Client: Which surface does my minibinder cover on this GIY-YIG nuclease family protein from Brevundimonas?
The target is: MAWVPGSAAPPRNDGKGEGLLRNPDAIIAAYIMASRRNGTIYTGVTSDLHDRVWKHKLGTYRGFTDAHCCKGLVWFEPHLGMTEAIAREKQIKKWRRAWKLELIEAANPVWEDLAADWYG
The starting binder is: MSLSERFREFLRLRSEYRKNKKPTKALLASLYKFLKEIKNYDLDEIKKYAKRIPSDILSKLDDPDSISFKDFARVMNFIQAAYVYMMRKKKQ

Folding the sequences together gives this model.
Amino acid sequence: MAWVPGSAAPPRNDGKGEGLLRNPDAIIAAYIMASRRNGTIYTGVTSDLHDRVWKHKLGTYRGFTDAHCCKGLVWFEPHLGMTEAIAREKQIKKWRRAWKLELIEAANPVWEDLAADWYG
Amino acid sequence: MSLSERFREFLRLRSEYRKNKKPTKALLASLYKFLKEIKNYDLDEIKKYAKRIPSDILSKLDDPDSISFKDFARVMNFIQAAYVYMMRKKKQ
């Protein structure tokens, strides 16, 4: 299991802030990162899309996306909860590459980084 | 109703769309309301996504049989991108 925020045990609460348990404005989503148009792609799921995409761009995750420079957000799909987002992410991960490309290109045919203006 | 409450209602209605393989009238109404609301935000950064939206999109959102899948996907993608961008901007 790669990541499940809000699992059975909440994180340790150092500062009494609700932000340590959850951010009510955070975007729960399944998403796809890419290295370039028709390049290496990575499918993920997160309870906080802005934070997760930022960490991918910084290379904080030492793994697939950092090793393959998958730092452009080419697709995402918000969900009401993590159960739905995880189910969607698992579905997409099983698809053939051609189907993943079709999913991306239906709304983002030029593989634009959808997060290009998020961190400025 | 707040923008976040409107977006959550959109997400609920979107799940019904996937069961039926075409948009419901309720989902189209949700997109219509969301589009009307975000036109009140002058956010240059999201306007690039709006250029992909047909200029007559509001009239197409009244009829599930008249909107093409491509136009519907573009509207959904724009709404989702705009909302996510606006929530990030609020965190700055």

Consultant: It covers a strand and loop running from target Phe76 to Leu80, nearby Ile27 and His50, and the C-terminal stretch around Trp118. Binder helices 1 and 5 supply most of the contacts. All structures and outcomes here are computed, and none has been measured. Each variant is compared with the template, the best design so far.

Client: Is V84S likely to gain or lose affinity?

Consultant: It is likely to lose a great deal. Binder Val84, on helix 5, nestles among target Ile27, His50, Phe76 and Trp118. With serine, the binder has no reliable placement, probably because a small polar group serves this greasy pocket poorly.

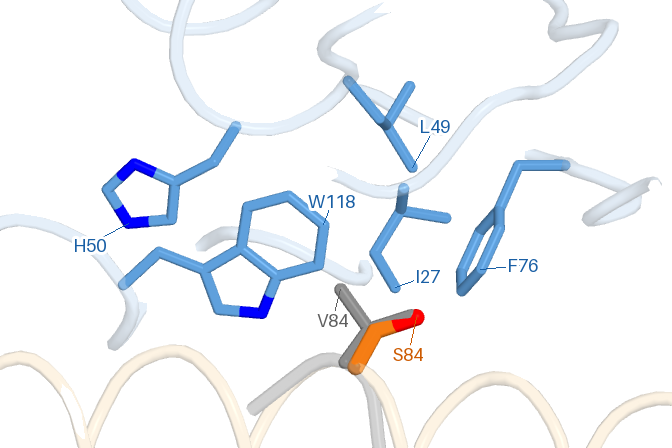
V84S beside target Ile27, His50, Phe76 and Trp118, with the old side chain gray, the new one orange and target residues blue. Only one of the repeated predictions is pictured each time, with dashes for its possible hydrogen bonds; the discussion ignores those that don't recur across predictions.

Client: Would R18W be expected to raise or lower binding?

Consultant: Lower it, most likely. Binder Arg18, in a loop, forms a salt bridge with target Glu77, though it also lies near the target's positive Arg88. Tryptophan cannot keep that bridge, which may explain why the docking becomes uncertain.

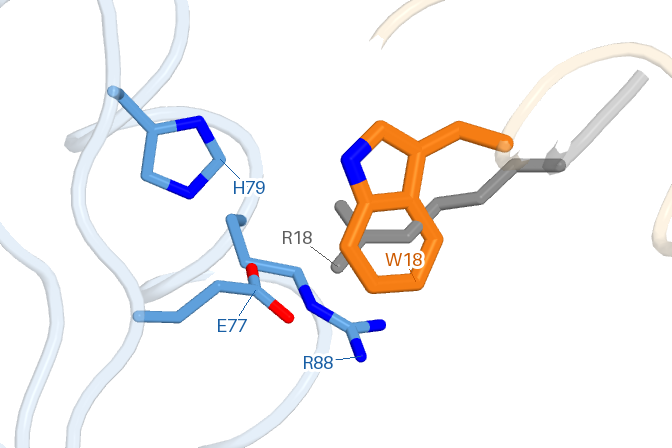
R18W with target Glu77, His79 and Arg88.

Client: Does M87Y tend to improve or spoil predicted binding?

Consultant: It is predicted to spoil it. Binder Met87, on helix 5, rests against target Asp25. A rigid ring may fit less readily than flexible methionine, but no clear bound arrangement emerges to check.

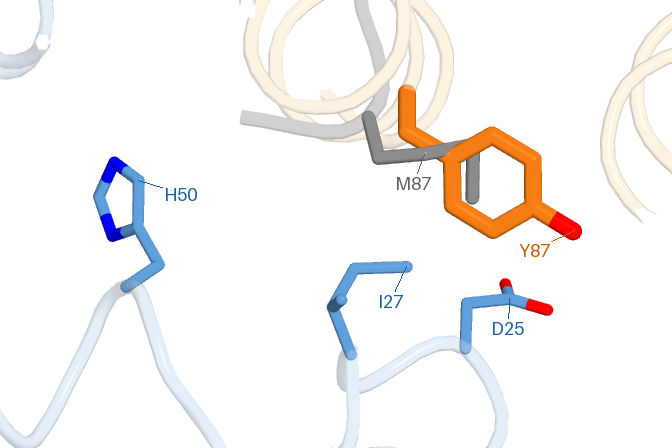
M87Y with target Asp25, Ile27 and His50.

Client: Does F7H improve on the template?

Consultant: No, predicted binding declines sharply. Binder Phe7, on helix 1, lies against target Pro78, a favorable pairing of nonpolar rings. Histidine is smaller and more polar, plausibly a poorer partner, and the complex is no longer well defined.

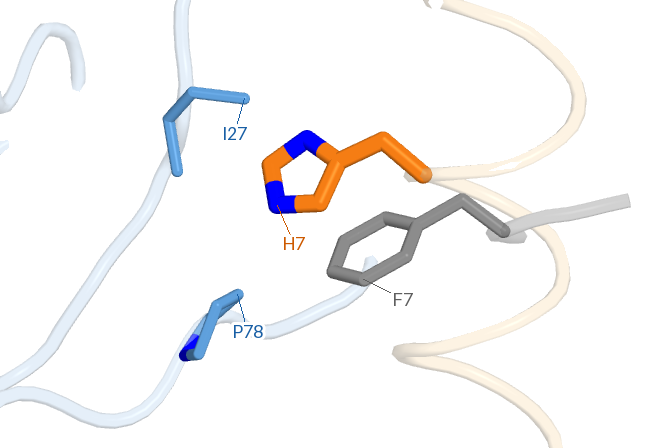
F7H laid onto the earlier design's pose, with target Ile27 and Pro78.

Client: Would you expect L11K to destabilise the complex?

Consultant: Yes, it is likely to be severely destabilised. Binder Leu11, a turn further along helix 1, covers target Pro78, His79 and Leu80. Lysine would bring a charge onto that largely nonpolar patch, a likely reason the binder finds no convincing position.

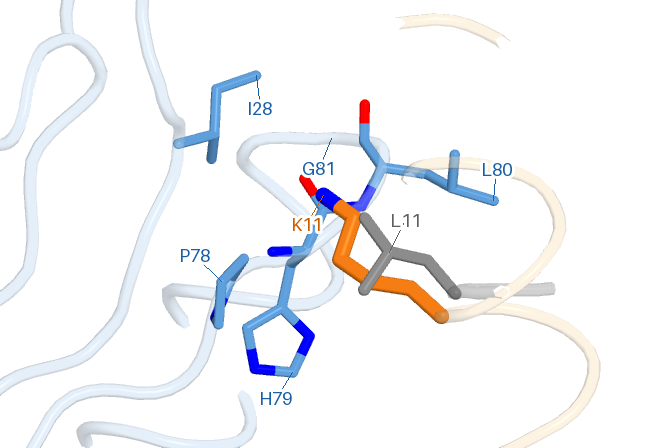
L11K laid onto the earlier design's pose, with target Pro78, His79 and Leu80.

Client: Are Y49V and M87K together likely to gain or lose affinity?

Consultant: Likely to lose it. Binder Tyr49, on helix 3, hydrogen-bonds to the backbone of target Leu114, which valine's side chain cannot do. Lysine at 87 might seem to suit target Asp25, but the structure is too uncertain to show a pairing. Either mutation could be responsible.

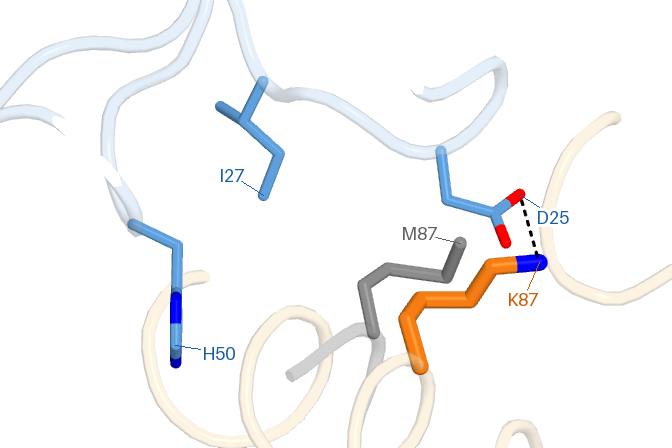
M87K with target Asp25, Ile27 and His50.

Client: Would R88A be expected to raise or lower binding?

Consultant: Raise it greatly, most likely. The binder's Arg88, on helix 5, touches target His50, Trp118 and Tyr119 and hydrogen-bonds to the Trp118 backbone. Alanine still touches His50 and Trp118, and its backbone bonds to His50.

Binder Lys89 gains a hydrogen bond to the backbone of target Asp117 and binder Lys90 a salt bridge with target Asp25, while binder Tyr49 loses its bond to Leu114. Removing a long, charged side chain may let the helix end settle better. This becomes the template.

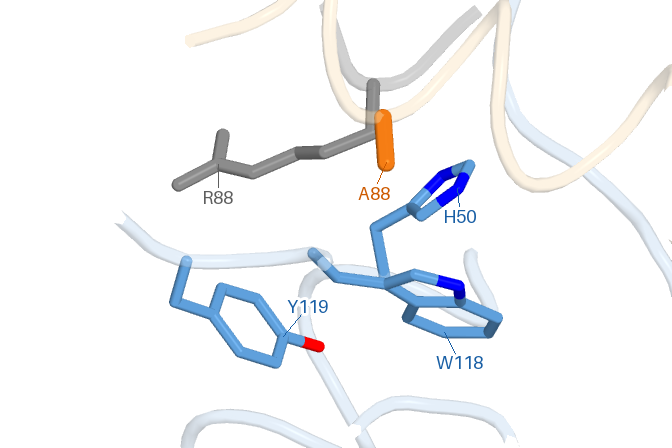
R88A with target His50, Trp118 and Tyr119.

Client: Does combining F7L and L11F tend to improve or spoil modelled binding?

Consultant: It is expected to spoil it badly. These binder residues share target Pro78, with Leu11 also reaching His79 and Leu80. The swap keeps both hydrophobic yet leaves no dependable docking, suggesting that shape matters too. Their separate effects are unknown.

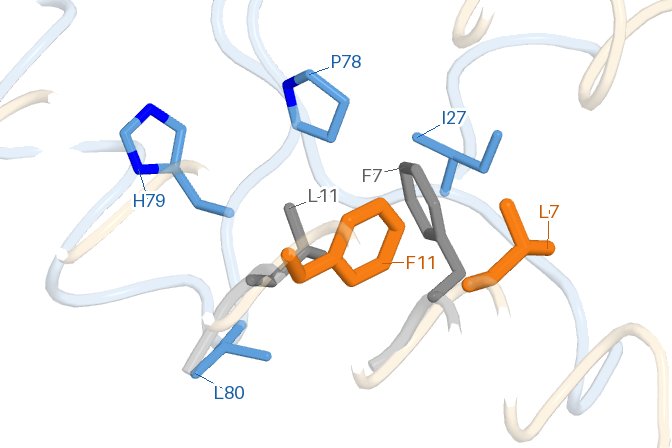
F7L and L11F with target Ile27, Pro78, His79 and Leu80.

Client: Does R52Y with A88V improve on the template?

Consultant: Yes, predicted binding improves. In the template, binder loop residue Arg52 leans on target Pro109, and tyrosine does likewise with a flat ring suited to proline. Valine at 88 keeps alanine's contact with target His50 and Trp118, offering more nonpolar surface, but drops the backbone bond.

Binder Tyr49 regains its bond to target Leu114, while binder Val84 loses its contacts with His50 and binder Lys91 its salt bridge with target Asp48. Neither mutation can take sole credit, and both enter the template.

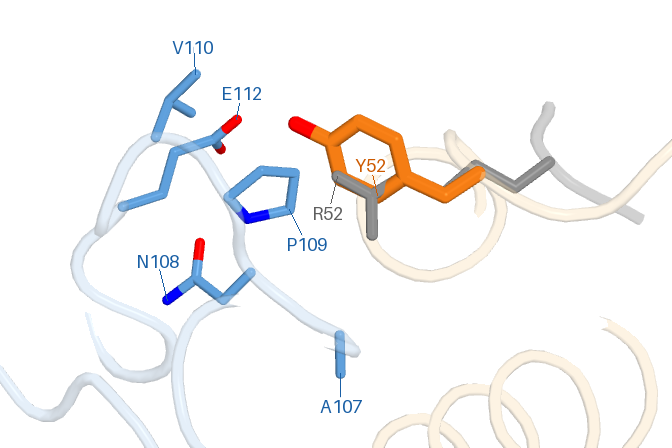
R52Y with target Ala107, Pro109 and Glu112.

Client: Would you expect R8Y with Q80H to destabilise the complex?

Consultant: Yes, it is likely to be strongly destabilised. Binder Arg8, on helix 1, contacts target Leu80, and binder Gln80, on helix 5, contacts target Pro78. Rings may fit poorly where flexible chains lay, but with the binding mode unresolved, I cannot single out either.

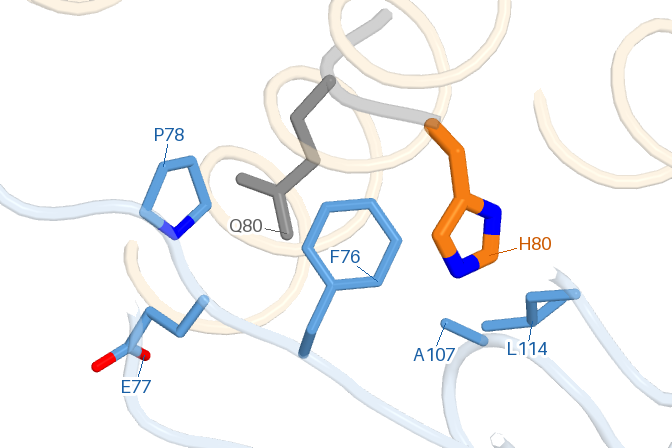
Q80H with target Phe76, Glu77 and Pro78.

Client: On this template, is F7H likely to gain or lose affinity?

Consultant: Likely to lose heavily again. Binder Phe7 now touches target Ile27 as well as Pro78, and histidine once more leaves the placement in doubt. The site appears to favor a nonpolar ring.

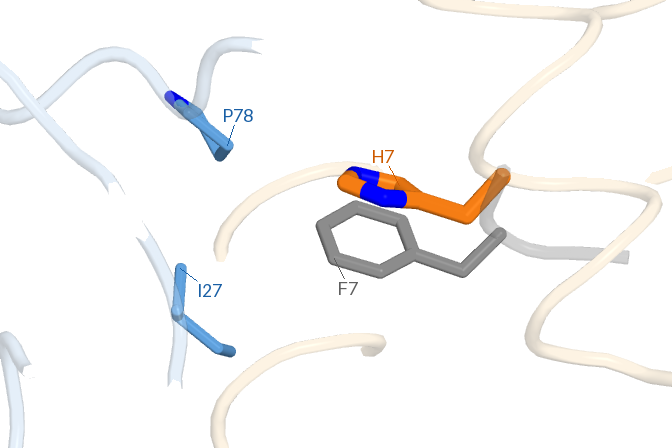
F7H with target Ile27 and Pro78.

Client: Is V84I predicted to raise or lower binding?

Consultant: Lower it substantially, most likely. Binder Val84 here contacts target Ile27, Phe76, Pro78 and Trp118, and isoleucine keeps all but Pro78. That modest change hardly explains the size of the drop. Together with the serine result, it suggests a pocket selective for both size and hydrophobicity.

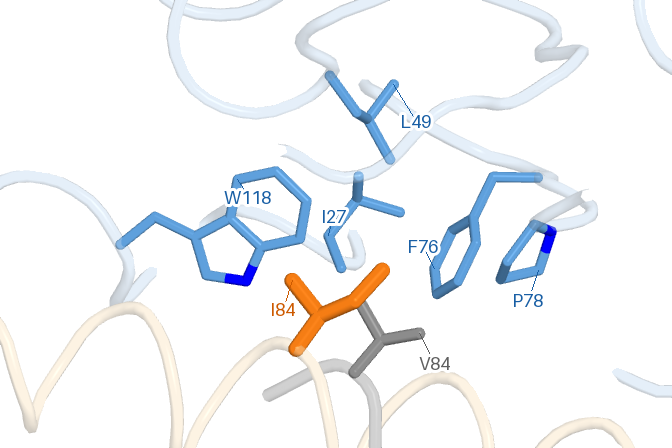
V84I with target Ile27, Phe76, Pro78 and Trp118.

Client: Do R8M and Y52D together tend to improve or spoil computed binding?

Consultant: They are predicted to spoil it considerably. Methionine preserves binder Arg8's contact with target Leu80, whereas aspartate gives up binder Tyr52's hold on target Pro109. A short acid is a poor match for proline, though the methionine could also contribute.

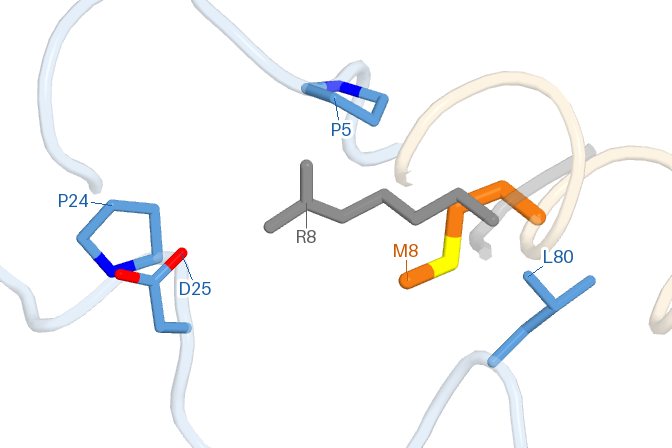
R8M with target Pro24, Asp25 and Leu80.

Client: Does Y52A alone improve on the template?

Consultant: No, computed binding declines. Alanine makes no lasting contact where binder Tyr52 meets target Pro109. This isolates the position and suggests that it needs a side chain large enough to reach the proline.

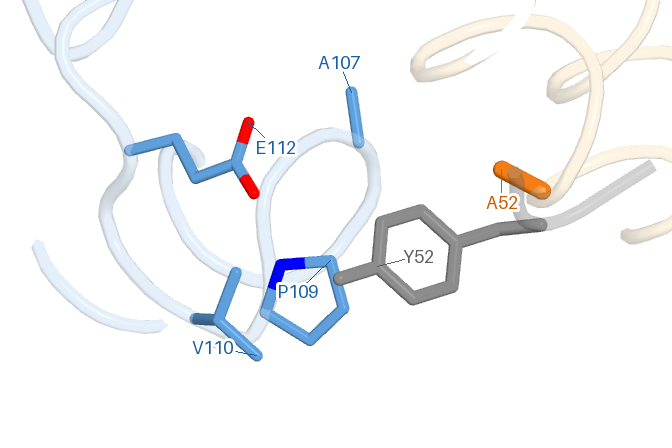
Y52A with target Ala107, Pro109 and Glu112.

Client: Would you expect L31I to destabilise the complex?

Consultant: No, the complex is likely stabilised. Neither leucine nor isoleucine at this position in binder helix 2 consistently touches the target, so contacts do not explain the gain. A shift in the binder's own packing is one possibility. The template takes on Ile31.

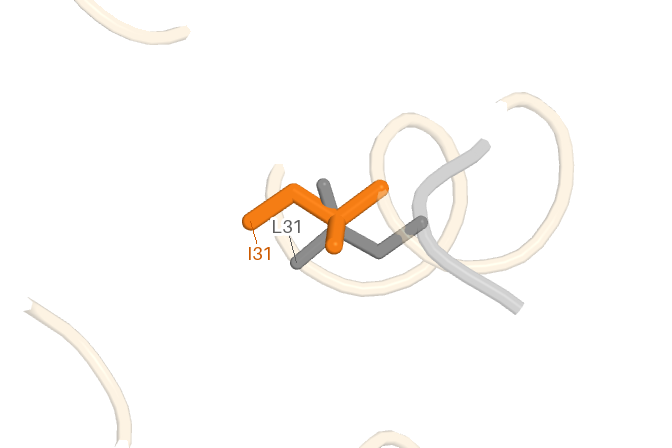
L31I, with no target residue close enough to be drawn.

Client: Is Y49K likely to gain or lose affinity?

Consultant: Likely to lose it. Binder Tyr49 lies against target Leu114 and hydrogen-bonds to both its backbone and target Trp118. Lysine only grazes Leu114, so losing the ring and hydroxyl is a plausible cause.

Binder Lys48 also loses its salt bridge with target Asp117, and binder Glu45 comes unfavorably near that acid. Binder Arg18 picks up a bridge to target Glu77 but approaches the target's Arg88.

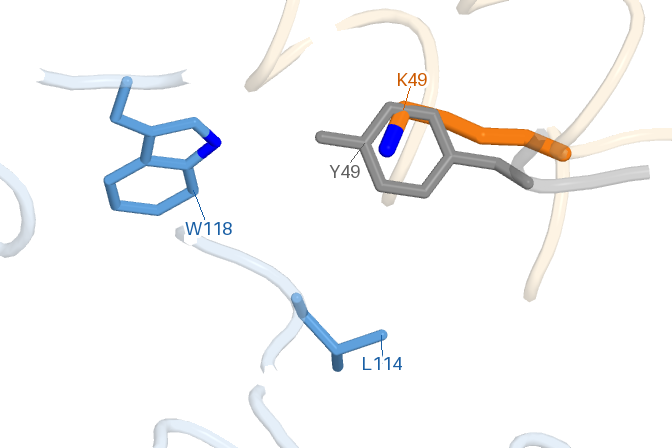
Y49K with target Leu114 and Trp118.

Client: Would N77Q be expected to raise or lower binding?

Consultant: Neither, most likely. Binder Asn77, on helix 5, touches target Ala107, and the longer glutamine does the same. Either amide seems acceptable, and the template keeps asparagine.

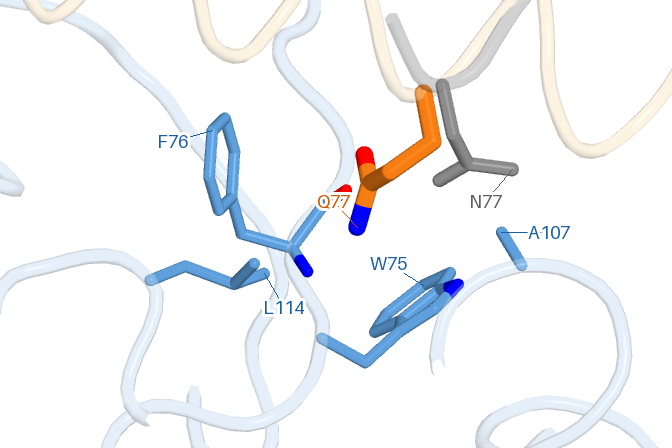
N77Q with target Trp75, Phe76 and Ala107.

Client: Which design comes out best overall?

Consultant: The one carrying L31I, R52Y and R88V, the last reached through alanine. It is predicted to bind far better than the start, with a confidently modelled interface.
Its sequence is: MSLSERFREFLRLRSEYRKNKKPTKALLASIYKFLKEIKNYDLDEIKKYAKYIPSDILSKLDDPDSISFKDFARVMNFIQAAYVYMMVKKKQ

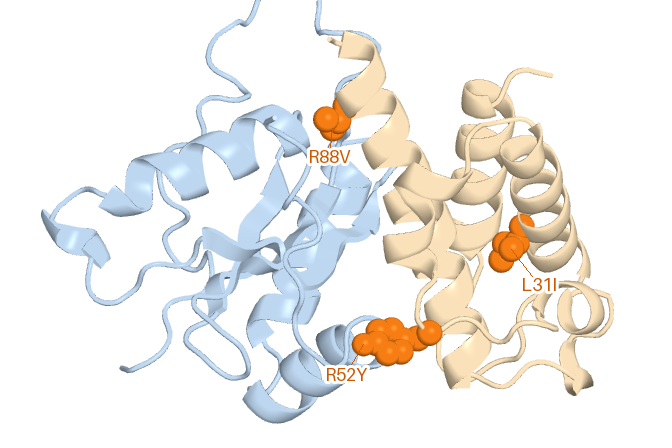
The whole final complex, target pale blue and binder pale orange, with side chains that differ from the start as orange spheres.

Client: What does this target want from a binder?

Consultant: The predictions favor closely fitted nonpolar side chains: binder Phe7 and Leu11 over the target's Pro78 region, Val84 among target Ile27, Phe76 and Trp118, and a compact alanine or valine at 88 against target His50 and Trp118.

Around these, they favor binder Tyr49 for packing and hydrogen bonding at target Leu114 and Trp118, and a large residue such as Tyr52 on target Pro109. Binder Arg14, Lys48 and Lys51 add polar contacts at target His79, Asp117 and Glu112, respectively, though none is tested separately. Away from the interface, isoleucine is preferred to leucine at 31.

They argue against polar or charged replacements at binder positions 7, 11 and 84, swapping the residues at 7 and 11, even slightly enlarging 84, putting tryptophan at 18 or tyrosine at 87, and keeping arginine at 88.